# Fitting a minibinder to a Timquatrovirus PH domain-containing protein

A tryptophan on a helix is the landmark of this site on a PH domain-containing protein from Timquatrovirus. Leucines and alanines follow it along the helix, which runs into a loop bearing asparagine, proline and tyrosine.

Target sequence: MSDPDDDYTFCVYYEGQPVPGGPWQPYVAVAPSLADAEQWVELLAAAVDGNPYVRNLTVGYAPKLTWQPWPPGDG

Starting binder, 79 residues: NNNSASKEELREIIREMREIFRMIADGKIKTKEEKERVLRRLDRLIKRLSKLVEANGGSPKLQMLLDFLKAGTEMFRRQ

Computed backbone of the complex, before any changes:
């Protein structure tokens, strides 16, 4: 079983409604690890109980980026 | 102990955030005067949490919570 932090970046993910009656928008706060993301979601969940402008609060993820210098080498 | 005092302050801030957003969700904030009072409470919470972030060296976890509180306050203000 591989460590998820080797392959993914994790975040706090939630949807907010910045305009009343308007579309829900995604929001992301990137965390240093899955464990941190879980802890941050737990903290925010405690704060958002009863908040009508927030929904779908969860840990989000994306493939971990591999950085290379710009400009790229010979094509 | 500063760490114990900070944890207690954080718990108090979170409790008040929950109370206020529950009031908003339940439709209890109906008049302009009530909205202004709630906004003042939210602005005070922002100040308290900002101080806590500074006291904890700019903790990314606390900064995330502060950014959330600011965004929610502004969404409520615009209504």
């Amino acid at each position: 079983m591989s460590d998820p932090d080797d392959d993914y970046t994790f975040c706090v993910y939630y949807e907010g409604q910045p305009v009343p009656g308007g579309p829900w928008q995604p929001y992301v706060a990137v965390a240093p690890s899955l464990a941190d993301a879980e802890q941050w979601v737990e903290l925010l969940a405690a704060a958002v109980d009863g908040n009508p402008y927030v929904r779908n609060l969860t840990v989000g993820y994306a493939p971990k980026l591999t950085w290379q210098p710009w400009p790229p080498g010979d094509g | 102990n500063n760490n114990s005092a900070s944890k207690e302050e954080l718990r108090e801030i979170i409790r008040e955030m929950r109370e206020i957003f529950r009031m908003i969700a339940d439709g209890k904030i109906k008049t302009k005067e009530e909205k202004e009072r709630v906004l003042r409470r939210l602005d005070r919470l922002i100040k308290r949490l900002s101080k806590l972030v500074e006291a904890n060296g700019g903790s990314p976890k606390l900064q995330m919570l502060l950014d959330f509180l600011k965004a929610g306050t502004e969404m409520f203000r615009r209504q």

Every outcome here rests on a computed assessment of a predicted structure, and neither is measured. The binder meets the target with its first and third helices. A script chooses the mutations, and each mutant is compared with the baseline, the best design up to that point.

## 1. A25->V and Q79->I

What happens with branched hydrophobic residues in the binder's first helix and at its C-terminus? Predicted binding is weaker. A25 rests against target P52 in the baseline, and Q79 grazes target P20, but the mutant has no reliable placement. Valine may crowd the proline, although either mutation could be responsible.

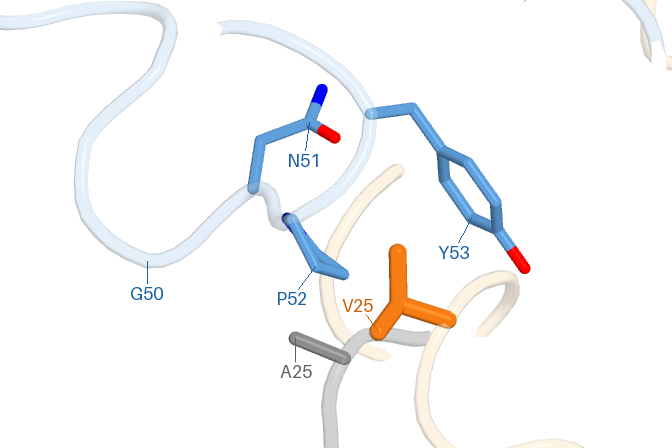
A25->V near target G50, N51, P52 and Y53, with the old side chain gray, the new one orange and target residues blue. The close-ups each come from a single predicted structure, whose polar contacts are dashed; the discussion ignores those that don't recur across predictions.

## 2. F21->M and F68->L

Can the binder trade a phenylalanine in each contact helix for a nonaromatic side chain? The result is a large predicted loss. F21 only brushes target N51, whereas F68 lies against target Y14, L44, V48 and V54. The mutant's position is too uncertain to show what replaces these contacts, or which mutation matters more.

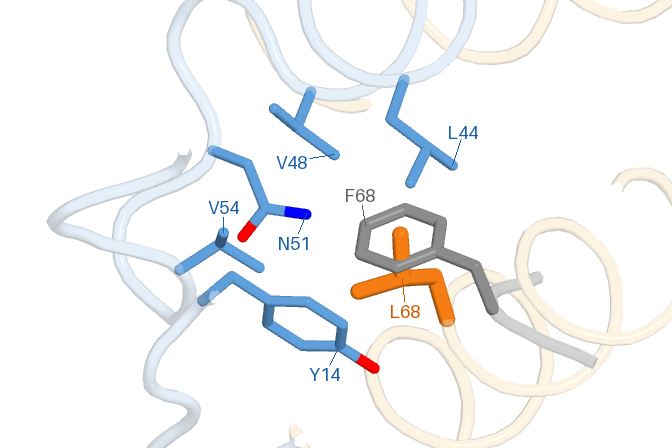
F68->L among target Y14, L44, V48, N51 and V54.

## 3. I14->R and P60->I

How does the binder fare with arginine in its first helix and isoleucine early in its third? The pair is computed to be strongly unfavorable, and no dependable complex emerges. Originally I14 covers target L43, A46 and A47, while P60 meets target W40. A long, charged arginine seems ill suited to that nonpolar patch, but losing the proline may also count.

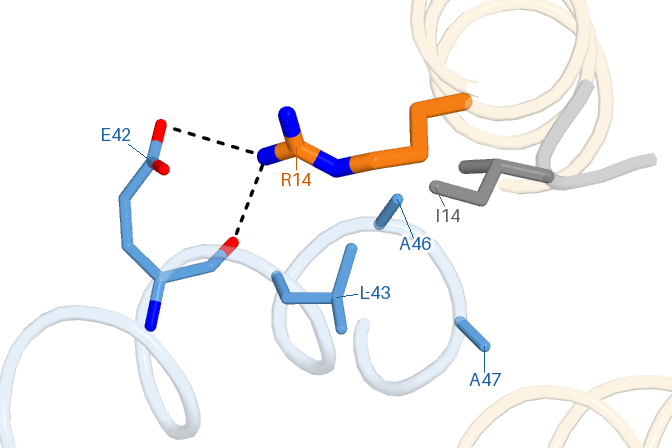
I14->R beside target E42, L43, A46 and A47.

## 4. M64->Y and Q79->N

What about an aromatic ring in the third helix and a shorter amide at the terminus? This mutant brings a predicted loss. M64 contacts target W40, and Y64 extends that to target V12, A29 and L44. N79 has no lasting contact where Q79 skimmed target P20. Touching more residues evidently need not mean a better fit, though the two mutations cannot be separated.

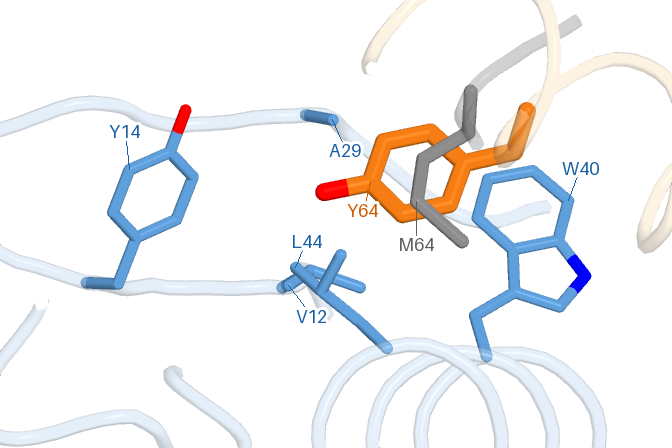
M64->Y with target V12, Y14, A29, W40 and L44.

## 5. A25->G and M64->P

Suppose glycine enters the first helix and proline the third: what follows? Predicted binding is much weaker, and the mutant cannot be placed with confidence. The mutations remove the methyl group facing target P52 and the methionine lying on target W40. Proline lacks the backbone NH that a helix uses for hydrogen bonding, making it a plausible but unproven cause.

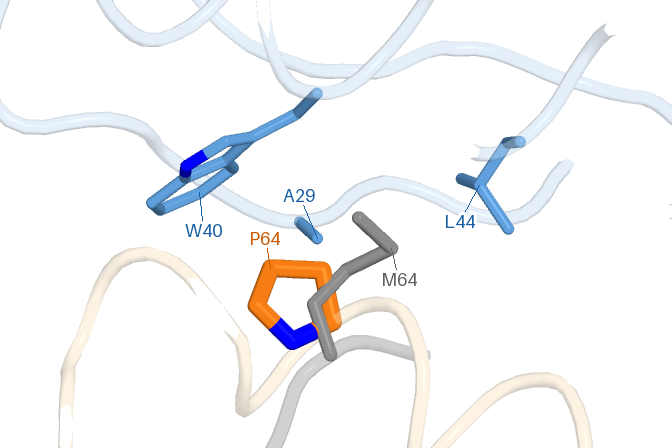
M64->P near target A29, W40 and L44.

## 6. K61->Y

Is tyrosine interchangeable with this lysine in the third helix? The swap is computed to be highly unfavorable. K61 lies along target W40 and L43, as lysine's hydrocarbon stem allows despite its charged tip. With Y61 the binding arrangement becomes uncertain, perhaps because a broad, rigid ring cannot follow the same path.

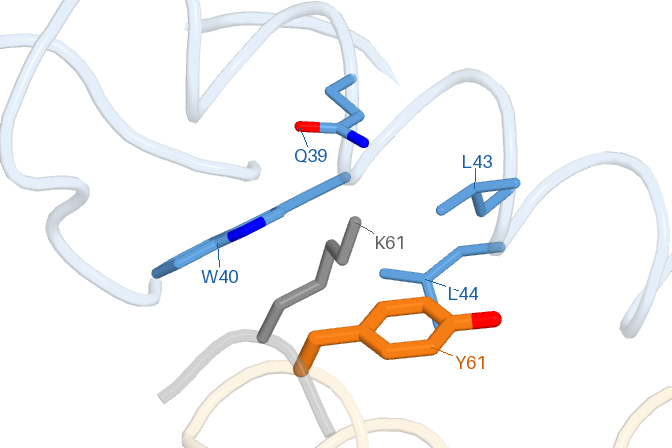
K61->Y next to target Q39, W40, L43 and L44.

## 7. R18->H and R22->L

What comes of replacing two arginines a turn apart in the first helix? The replacements are computed to be unfavorable. R18 contacts target A46, A47 and D49 and hydrogen-bonds to the A46 backbone. H18 keeps A47 and D49 but bonds to the D49 backbone instead. L22 settles on target G50, which R22 scarcely reached, and binder F68 loses target V54. Removing two positive charges near an aspartate may contribute to the loss.

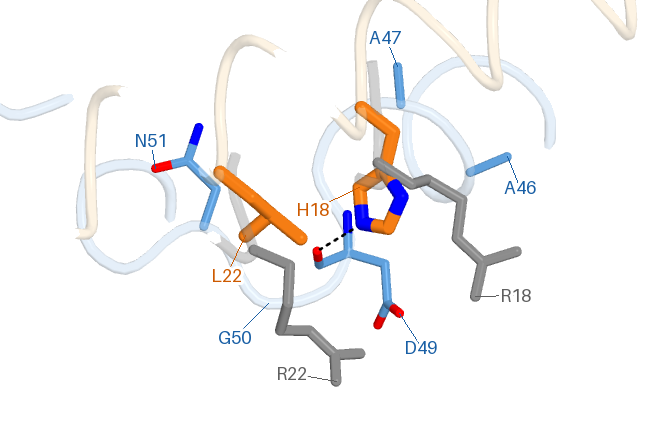
R18->H and R22->L along target A46, A47, D49, G50 and N51.

## 8. A25->H and K61->V

How do histidine in the first helix and valine in the third work together? They produce a large predicted loss, with no trustworthy fit to inspect. Histidine adds bulk where A25 meets target P52. Valine is shorter than the lysine spanning target W40 and L43, and its branching suits helices less well. Either could explain the result.

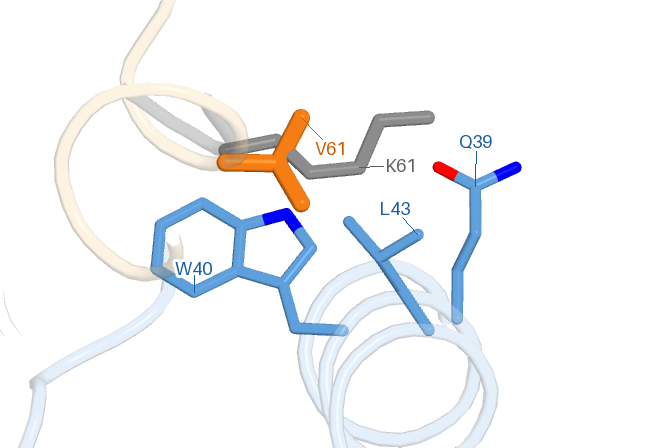
K61->V near target Q39, W40 and L43, with the mutant laid onto the earlier design's pose.

## 9. A25->G

What does this glycine do on its own? It gives a predicted gain and becomes the baseline. G25 only grazes target G50 and P52, yet binder F21 and F76 now reach target Y53, and binder M75 reaches target Y27. Removing the methyl group may let the surfaces settle together differently. The result also points to M64->P as the problem in mutant 5.

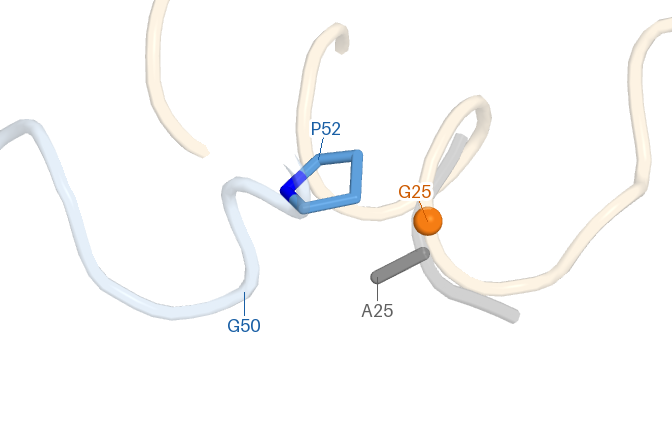
A25->G facing target G50 and P52.

## 10. I14->V and G72->N

What if one side chain shrinks in the first helix while an amide appears in the third? Predicted binding is stronger, and both mutations are carried forward. V14 retains target A46 and A47 but gives up the L43 contact of I14. G72 hardly touched target Y53, whereas N72 hydrogen-bonds to target N51. That pairing of amides is an appealing explanation, but neither mutation is tested alone.

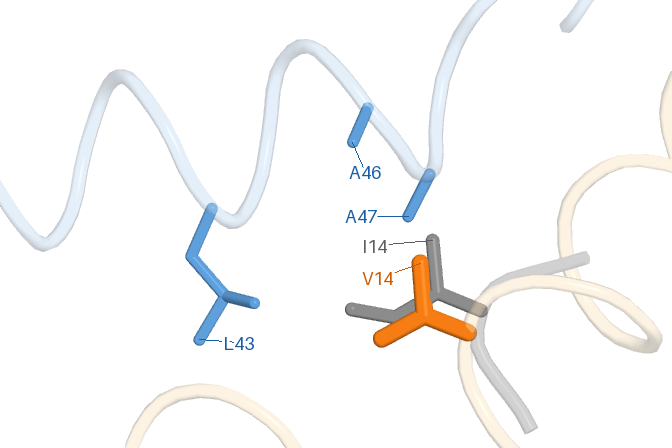
I14->V against target L43, A46 and A47.

## 11. K61->D

Does reversing this third-helix charge matter? The mutation is computed to be unfavorable. D61 still touches target W40 but loses target L43. Aspartate probably offers too little hydrocarbon for these nonpolar neighbors, and its negative charge may be unwelcome on an acidic target.

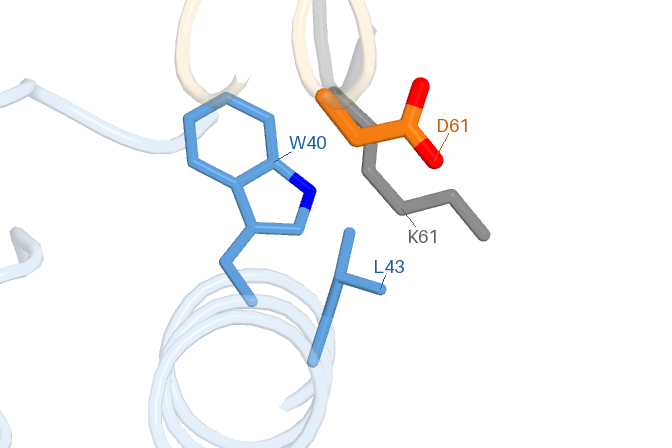
K61->D beside target W40 and L43.

## 12. Q79->E

And what does a negative charge do at the last residue? Predicted binding is essentially unchanged, so the baseline keeps glutamine. By now Q79 lies against target P20 and Y53 and hydrogen-bonds to Y53, and E79 does the same. The two have similar shapes and both accept hydrogen bonds, which may matter more here than charge.

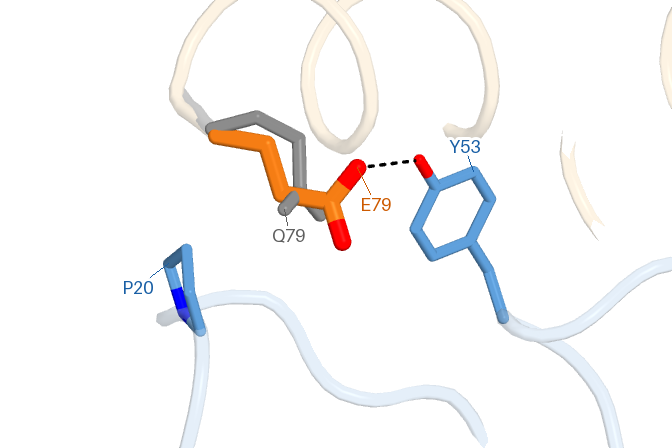
Q79->E with target P20 and Y53.

## 13. F21->D

How does a small acid compare with this ring in the first helix? A predicted loss follows. F21 contacts target N51 and Y53, while D21 contacts V48 and N51 and hydrogen-bonds to N51. Binder R18 gains a backbone-to-backbone hydrogen bond with target A47, and binder M64 loses target L44. The new polar bonds apparently do not repay the lost nonpolar packing.

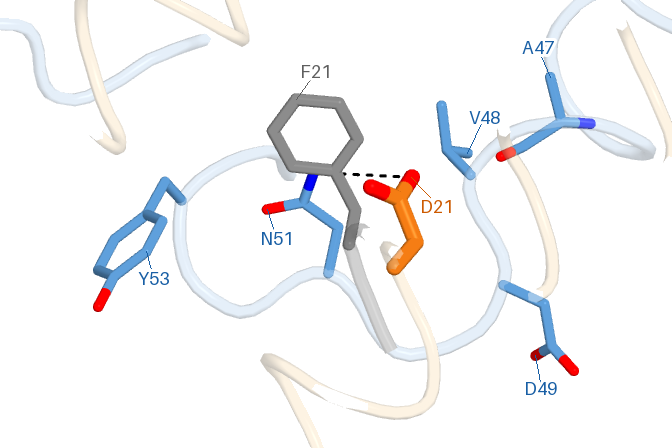
F21->D near target A47, V48, D49, N51 and Y53.

## 14. F21->Y

What if the ring stays and acquires a hydroxyl? Predicted binding is weaker. Y21 keeps target N51 but, like aspartate, loses target Y53. That shared loss suggests phenylalanine's value lies in how it meets the tyrosine, a fit that even one added hydroxyl may disturb.

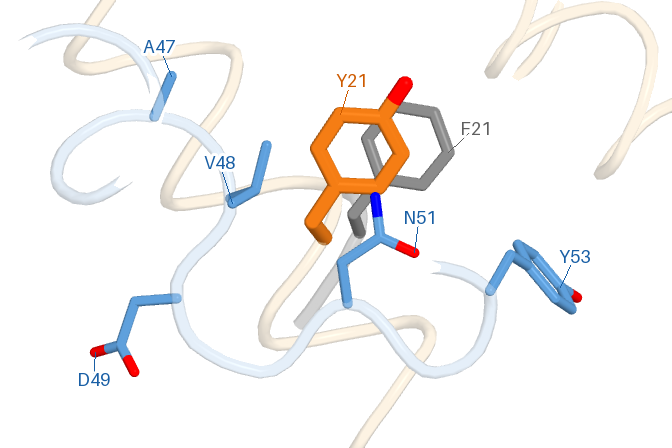
F21->Y near target A47, V48, D49, N51 and Y53.

## 15. K61->P

Can a second proline follow binder P60 near the start of the third helix? The mutation is computed to be strongly unfavorable. P61 holds target W40 but loses L43. Binder M64 picks up target V12, and binder M75 leaves target Y27. Aspartate also loses L43 at a smaller cost, so proline's constrained backbone may add a penalty of its own.

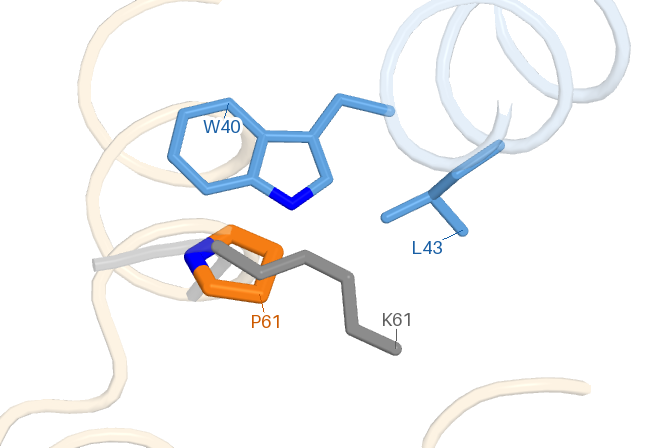
K61->P beside target W40 and L43.

## 16. I24->L

How much can moving one methyl branch in the first helix matter? Here it brings a large predicted loss. I24 contacts target P52 and Y53, but L24 keeps only P52. Binder F21 and F76 lose Y53 as well. Isoleucine's shape seems to support a whole cluster around that tyrosine, which its isomer does not reproduce.

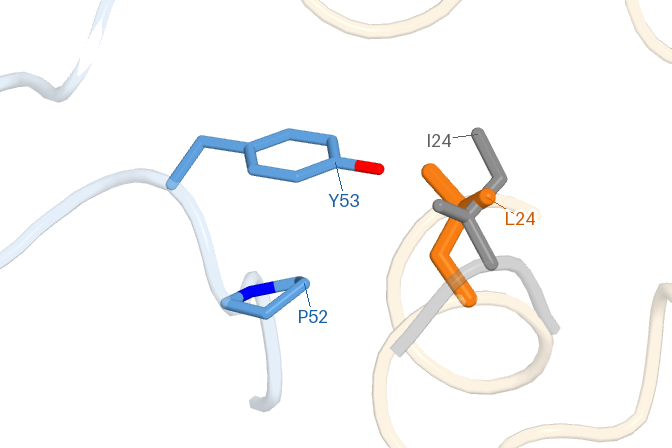
I24->L against target P52 and Y53.

## 17. V14->Y

What happens when the first helix's valine grows into a tyrosine? Predicted binding is far weaker. V14 sits on target A46 and A47, whereas the new tyrosine contacts A47 and L43 and hydrogen-bonds to the L43 backbone. Binder R18 gains target A46 but loses D49, binder M17 loses target A47, and binder M75 loses target P18. The ring may push the helices out of alignment, consistent with the earlier loss involving arginine here.

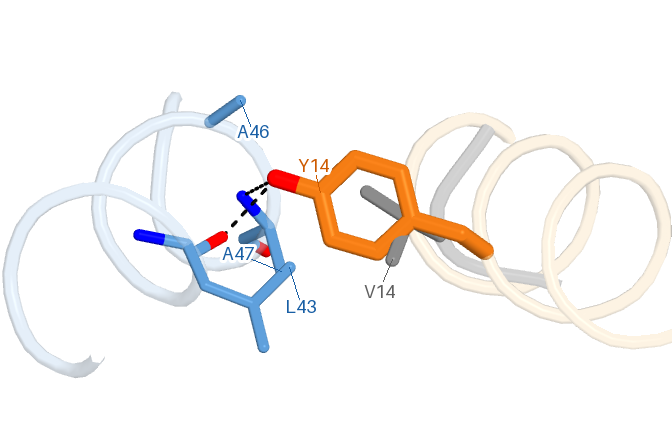
Binder V14->Y over target L43, A46 and A47.

## 18. K61->M and F68->V

How does the third helix respond to methionine for lysine and valine for phenylalanine? The pair is computed to be favorable and becomes the baseline. M61 preserves the contacts with target W40 and L43, plausibly because it is long and flexible like lysine, without the charge. V68 keeps target Y14 and L44 but gives up V48 and V54.

Elsewhere, binder L10 gains target L43, binder M64 gains target V12, and binder R18 forms a backbone-to-backbone hydrogen bond with target A47. Binder I24 loses target P52, and binder M75 loses target G16 and P18. Neither mutation can take the credit alone, but the gain shows that position 68 need not be aromatic, despite mutant 2.

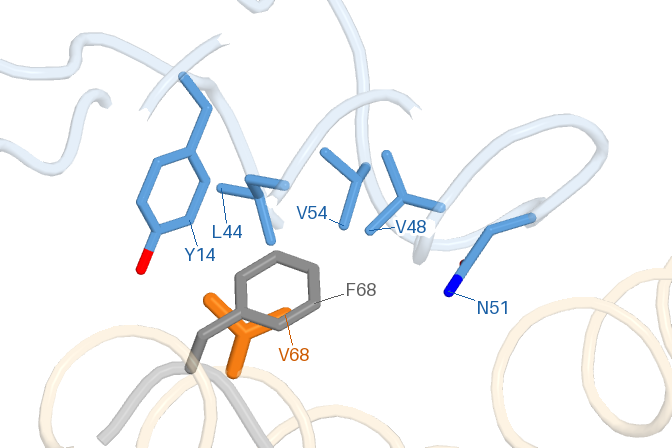
F68->V among target Y14, L44, V48, N51 and V54.

## What this target wants from a binder

The best design carries I14->V, A25->G, K61->M, F68->V and G72->N. Its interface is modelled with confidence, and its predicted binding is much stronger than the starting binder's.

Final sequence: NNNSASKEELREIVREMREIFRMIGDGKIKTKEEKERVLRRLDRLIKRLSKLVEANGGSPMLQMLLDVLKANTEMFRRQ

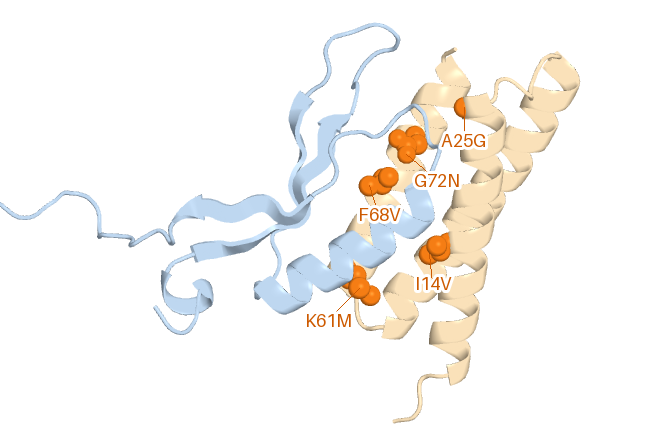
The final complex, with the target pale blue, the binder pale orange and side chains that differ from the start as orange spheres.

The predictions favor nonpolar cover around target W40, L43 and L44, supplied by binder L10, P60, M61, M64 and V68. Position 61 does best with a long, unbranched side chain. Over target A46 and A47, they favor a compact hydrophobic residue at binder position 14, with M17 alongside.

Around target Y53, the predictions favor keeping binder F21 and I24 exactly, joined by M75 and F76, with glycine at position 25. Polar partners complete the modelled interface: binder R18 and R22 form salt bridges with target D49, binder N72 hydrogen-bonds to target N51, and either glutamine or glutamate at position 79 bonds to target Y53.

The predictions argue against tyrosine at binder positions 14, 21 or 61, aspartate at 21 or 61, proline at 61 or 64, and leucine at 24. Added bulk at 25 is also suspect, though it appears only in paired mutations. Above all, they favor side chains that preserve their neighbors' packing, since a new hydrogen bond can still come with a predicted loss.